User: The target is the molybdopterin synthase sulfur carrier subunit from Thalassolituus: MKVMLFARLRDEIGQTFIDIELPEPSNLATLKSIISENYSLLADEIQAGRVLTAINQVLCHDDQSVITSSDEVALFPPMTGG
The starting binder is this nanobody: EVQLVESGGGLVKPGGSLRLSCAASGFTDGKKIDAWFRQAPGKEREFVSAIISSGRTTYADSVKGRFTISRDNAKNSLYLQMNSLRAEDTAVYYCARIPVEQSGNRIPATNYWGQGTLVTVSS

In silico complex, binder last:
């Protein structure tokens, strides 16, 4: 699957997406761990709470949310001041 | 051959503690995630905790402050210290390893599972 990167996250990483072969069953926590293992800058942002996640264009805060290889996942920074 | 073997499950009263162990063997060196999952009867397997190569840890909200994941690299072993156990913690606990060595923009990830260890929290 492709995990899309937006705004500052895309610019800092120099990539528009990360291509992940998703282990099944999988969830948002597992996905974030896979990314954190391979991208230390994203790991820092995730740990600091500076990464928002959308699954199929819907914001998701629940790390237990089930994801499959057919889902669309996007990572982006929160807006300053809200 | 790769292998994960859990141990340390058993019967415990509410408020009690258990320490789960997972011995890994046959894996090549490289970037990986070690994790605990659990599955209660009639429910889907759910995430409990993970630790990545740098030592960063994550926990499901339901276990934060009660469970602690740790790793002993010399013994190639993963641990889960479970404190303040509740009836809803009753489940089969699975150790997992996910090798995640990146090639270019692609991260291949394959989930390896142990056979599980039963934890029962009951009066």
């Amino acid at each position: 699957m492709k995990v899309m990167l937006f705004a500052r996250l895309r610019d800092e990483i120099g990539q528009t997406f990360i291509d992940i072969e998703l282990p099944e069953p999988s969830n948002l926590a597992t996905l974030k761990s896979i990314i954190s293992e391979n991208y230390s800058l994203l790991a820092d942002e995730i740990q600091a709470g500076r990464v928002l996640t959308a699954i199929n264009q819907v914001l998701c805060h629940d790390d237990q949310s089930v994801i499959t290889s057919s889902d669309e996942v996007a990572l982006f920074p929160p807006m300053t001041g809200g | 051959e790769v292998q994960l073997v859990e141990s340390g499950g058993g019967l415990v009263k509410p408020g009690g503690s258990l320490r789960l162990s997972c011995a890994a063997s046959g894996f090549t060196d490289g970037k990986k995630i070690d994790a605990w999952f659990r599955q209660a009867p009639g429910k889907e397997r759910e995430f409990v905790s993970a630790i990545i190569s740098s030592g960063r840890t994550t926990y499901a909200d339901s276990v934060k402050g009660r469970f602690t994941i740790s790793r002993d690299n010399a013994k190639n072993s993963l641990y889960l210290q479970m404190n303040s156990l509740r009836a809803e913690d009753t489940a089969v606990y699975y150790c997992a390893r996910i090798p995640v060595e990146q090639s270019g923009n692609r991260i291949p990830a394959t989930n390896y599972w142990g056979q599980g260890t039963l934890v029962t929290v009951s009066s």
Where do they meet?

Advisor: Every structure and binding outcome here is computed, not measured. Numbering runs sequentially along each chain, with no antibody scheme. The nanobody's CDR3 pairs its backbone with a target strand at D19 and E21, while its I107 rests against target I18, I20, I34 and N38. CDR1 and CDR2 meet the target helix around S33 and E37, and CDR2 reaches on to D44 and Q47. Framework residue F47 touches target A29 and Q64.

User: Binder R106 in CDR3 lies against target D19 and forms a salt bridge with E21. What does R106N do?

Advisor: Predicted binding is far weaker, so the starting design remains the current lead. The candidate cannot be placed reliably on the target. Asparagine is short and neutral, so it probably gives up a useful attraction to this acidic strand.

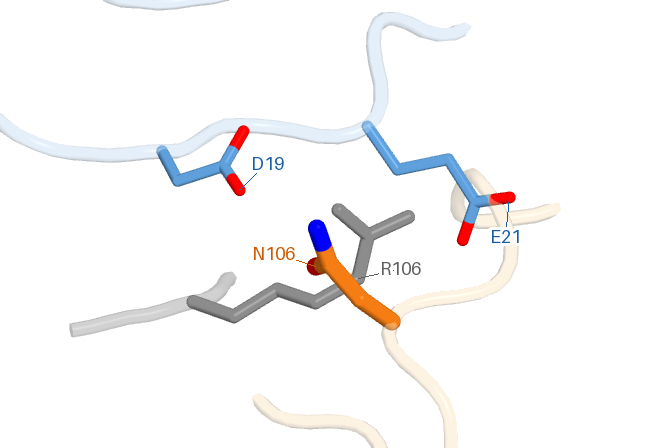
R106N is laid onto the earlier design's pose, with the old side chain gray, the new one orange and target D19 and E21 blue. Each close-up shows one of several predicted models, with close polar atoms joined by dashes; the discussion ignores those that don't recur across predictions.

User: Further along CDR3, N111 touches target P23. What about N111M?

Advisor: This candidate is expected to be a stronger binder and becomes the current lead. M111 touches the same proline, and its flexible, nonpolar side chain likely suits that ring better than an amide does.

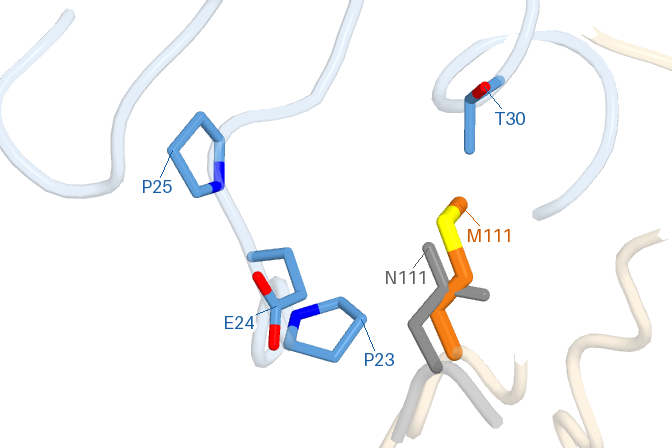
N111M is shown with target P23, E24, P25 and T30.

User: V100 in CDR3 sits against target I34 and E37. How does V100L fare?

Advisor: It is disfavored by the calculation, so valine stays. Leucine reaches the same residues, which leaves the result unexplained by contacts alone. The longer side chain may fit less comfortably against the helix.

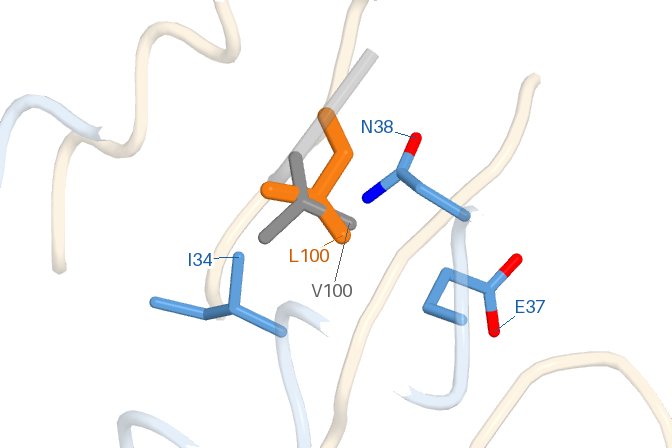
V100L is shown with target I34, E37 and N38.

User: And V100T, replacing that same valine?

Advisor: Predicted binding is stronger, and T100 is carried forward. It touches target E37 and hydrogen-bonds to N38, while binder Q102 gains a backbone hydrogen bond to N38. Threonine keeps valine's compact, branched shape and adds a hydroxyl, which seems to suit this partly polar spot.

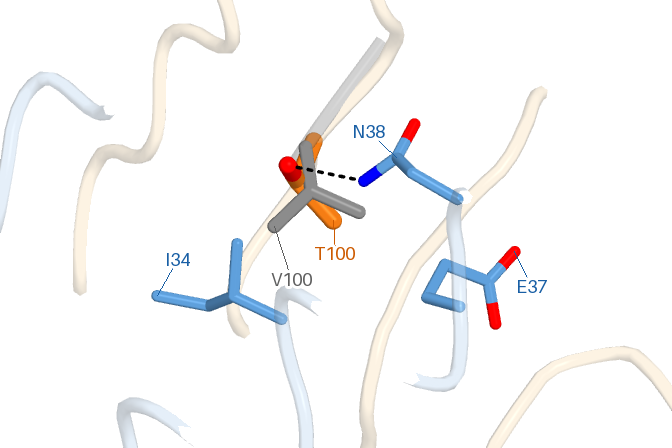
V100T is shown with target I34, E37 and N38.

User: R56 in CDR2 contacts target A43, forms a salt bridge with D44 and hydrogen-bonds to Q47. What happens with R56E?

Advisor: The candidate is expected to be a far weaker binder, and the current lead keeps R56. No dependable binding arrangement emerges. The mutation would put a negative charge near target D44, making repulsion a plausible cause.

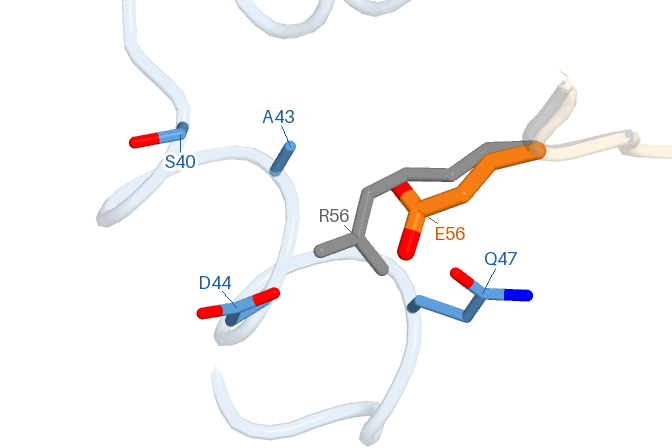
R56E is laid onto the earlier design's pose beside target S40, A43, D44 and Q47.

User: Q102 in CDR3 has that backbone bond to target N38, and it both touches and hydrogen-bonds to Y39. What about Q102R?

Advisor: The calculation favors it, and it joins the current lead. R102 keeps the backbone bond, adds a hydrogen bond to the backbone of target N38, and lies along N38 and Y39, though it does not hydrogen-bond to Y39. Binder G104 gains a backbone hydrogen bond to Y39, and binder I107 gains contact with target I34. Arginine's reach may help seat the loop over the end of the helix.

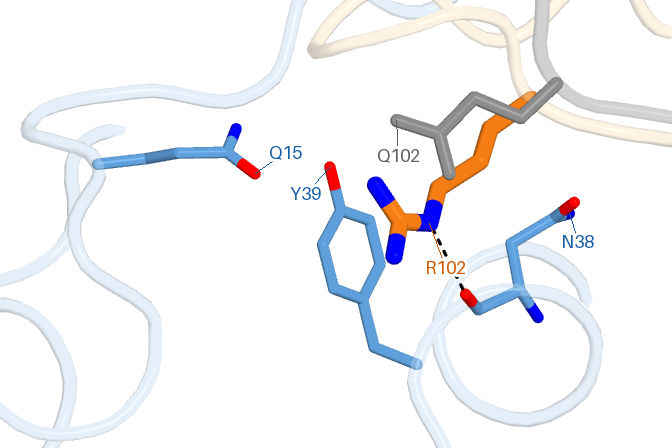
Q102R is shown with target Q15, N38 and Y39.

User: A109 in CDR3 nestles against target P23 and I34. What does A109K do?

Advisor: Predicted binding is much weaker, so alanine is retained. Lysine only grazes target E21, L22 and P23. Binder K31 loses contact with target E37, and binder T100 and R102 lose hydrogen bonds to N38. New contacts from binder I52 to target S33 and from T100 to E37 do not compensate. A long, charged side chain probably cannot fit this small nonpolar space and shifts the interface.

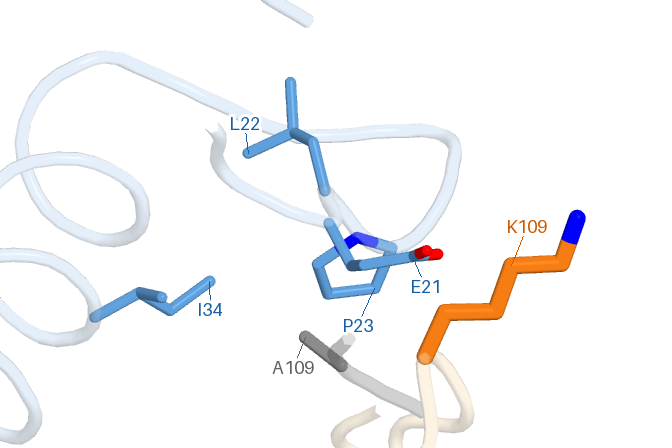
A109K is shown with target E21, L22, P23 and I34.

User: Binder R56 still engages target A43, D44 and Q47. How does R56I compare?

Advisor: Predicted binding is about the same, and R56 stays. Isoleucine simply rests against target Q47, without the salt bridge or hydrogen bond. Those bonds therefore look dispensable, suggesting that glutamate's trouble here comes from its negative charge.

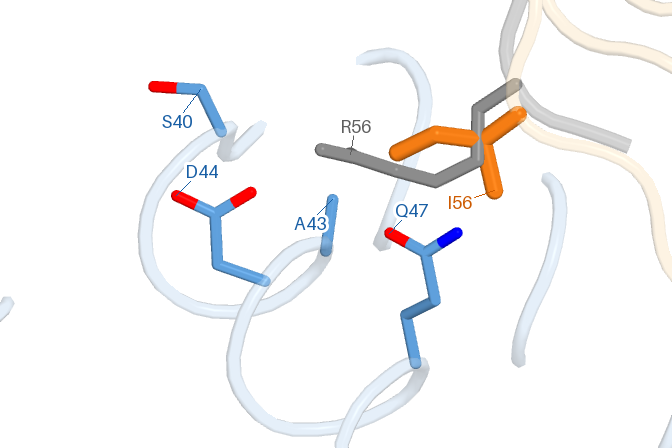
R56I is shown with target S40, A43, D44 and Q47.

User: Binder I33 in CDR1 touches target S33, I34 and E37, while P108 in CDR3 just brushes target E21. What about I33V/P108K?

Advisor: The pair is favored by the calculation, and both mutations enter the current lead. V33 keeps contact with target S33 and I34, and K108 lies against E21. Binder I52 gains contact with target S33, binder T100 shifts its contact from E37 to I34, and binder R102 loses the bond from its own backbone to N38. A smaller residue against the helix or replacing proline beside the strand could help, but neither mutation is tested alone.

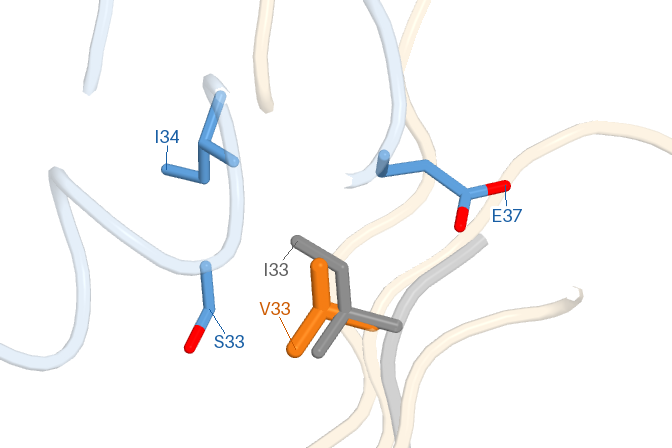
I33V is shown with target S33, I34 and E37.

User: A50 in CDR2 scarcely reaches target S33. What does A50N do?

Advisor: The calculation has no clear preference, so A50 remains. Asparagine hydrogen-bonds to target S33, but that bond may only repay the cost of taking polar groups out of water.

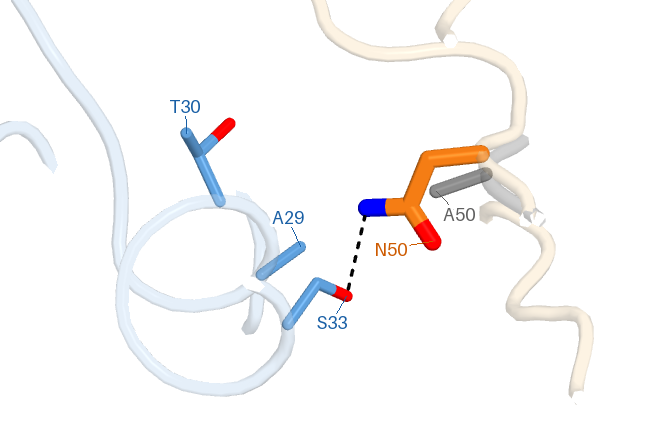
A50N is shown with target A29, T30 and S33.

User: Binder K108 now lies against target E21. How does K108V fare?

Advisor: It is expected to bind about as well, and lysine stays. Valine makes only glancing contact with E21, so neither a positive charge nor close side-chain contact appears necessary here.

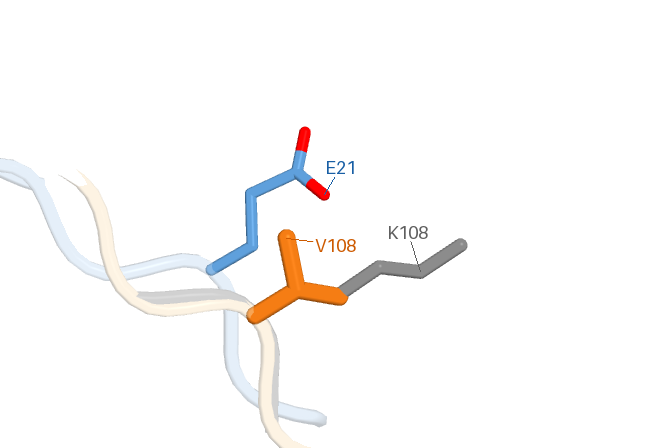
K108V is shown with target E21.

User: K32 in CDR1 hydrogen-bonds through its backbone to target E37, and binder R56 meets A43, D44 and Q47. What about K32R/R56I?

Advisor: Predicted binding is essentially unchanged, and neither mutation is kept. R32 preserves the backbone bond, I56 again touches target Q47, and binder A109 gains contact with target P23. A backbone bond need not depend on the side chain, which may explain the tolerance at binder position 32.

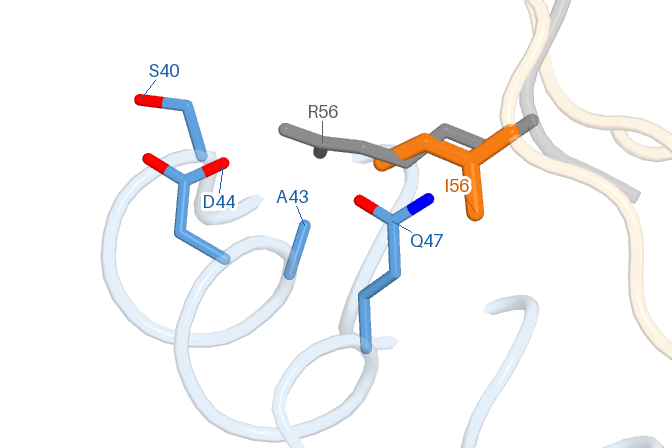
R56I is shown with target S40, A43, D44 and Q47.

User: S54 in CDR2 lightly brushes target E37. What happens with S54H?

Advisor: It is neither favored nor disfavored by the calculation, so serine remains. Histidine makes no consistent target contact and probably faces solvent.

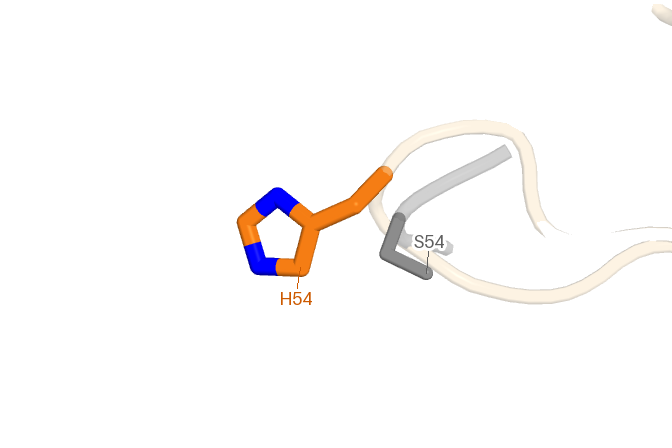
S54H is shown with no target residue close enough to draw.

User: Returning to binder K108 beside target E21, what about K108R?

Advisor: Expected binding is similar, and the current lead is unchanged. Arginine rests against E21 as lysine does, consistent with an exchange between long, positive side chains.

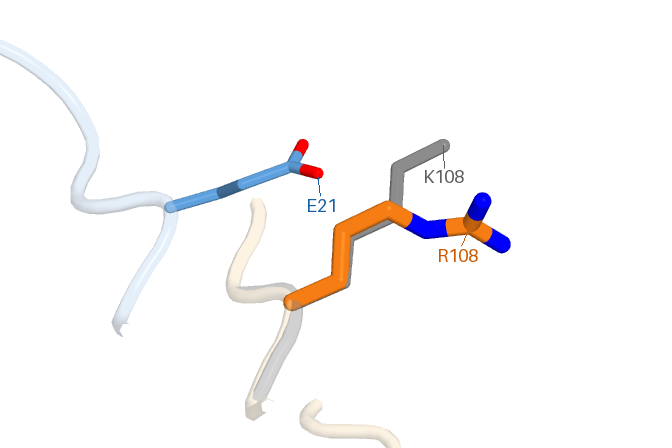
K108R is shown with target E21.

User: Binder R102 lies along target N38 and Y39 and hydrogen-bonds to the N38 backbone. What does R102M do?

Advisor: Predicted binding holds roughly level, and R102 stays. Methionine loses the hydrogen bond but covers both residues. This suggests that arginine's advantage over glutamine owes more to packing than to charge or that bond.

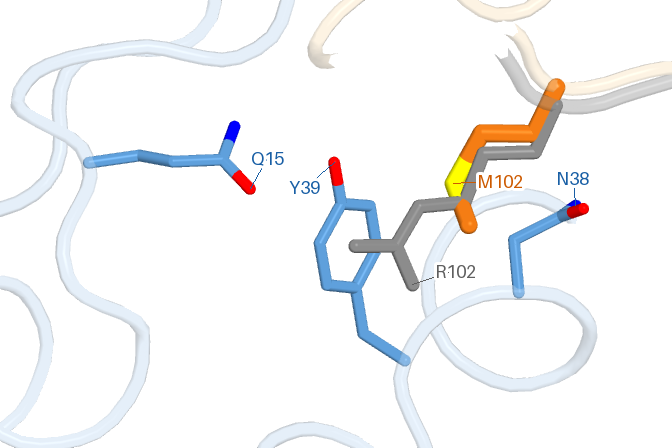
R102M is shown with target Q15, N38 and Y39.

User: And S54D, at the binder serine that brushes target E37?

Advisor: This candidate is expected to bind much like the current lead, which keeps S54. Aspartate, like histidine, finds no lasting target contact, so the position seems peripheral.

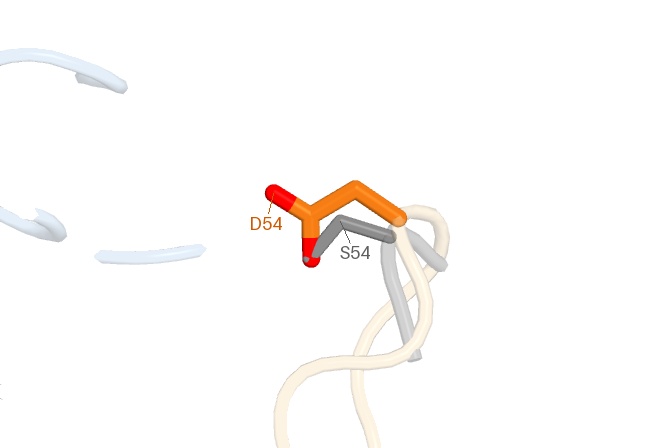
S54D is shown with no target residue close enough to draw.

User: Which candidate ranks highest overall?

Advisor: The one carrying I33V/V100T/Q102R/P108K/N111M, which is expected to be a far stronger binder than the start and has a confidently predicted interface.
Its sequence is: EVQLVESGGGLVKPGGSLRLSCAASGFTDGKKVDAWFRQAPGKEREFVSAIISSGRTTYADSVKGRFTISRDNAKNSLYLQMNSLRAEDTAVYYCARIPTERSGNRIKATMYWGQGTLVTVSS

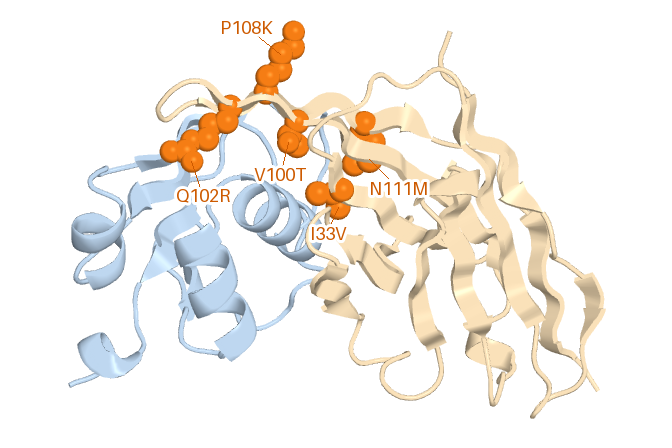
The whole final complex shows the target in pale blue and the binder in pale orange, with side chains that differ from the start as orange spheres.

User: What does this target want from a binder?

Advisor: The predictions favor a CDR3 whose N105, I107 and A109 pair backbones with target D19 and E21, with nonpolar I107 lying between strand and helix. Binder V33, I52 and I98 cover the helix, K31, K32 and S53 engage target E37, and framework F47 meets A29 and Q64.

Among the binder side chains varied, they favor a compact, hydroxyl-bearing threonine at 100, a long arginine or methionine at 102, a small alanine at 109 and a nonpolar methionine at 111. Arginine is strongly preferred to asparagine at 106, although it is not among the final model's contacts. Positions 32, 50, 54 and 108 appear more permissive, and 56 accepts arginine or isoleucine. The predictions argue against leucine at 100, and much more strongly against a bulky, charged residue at 109 or an acidic residue at 56, facing target D44.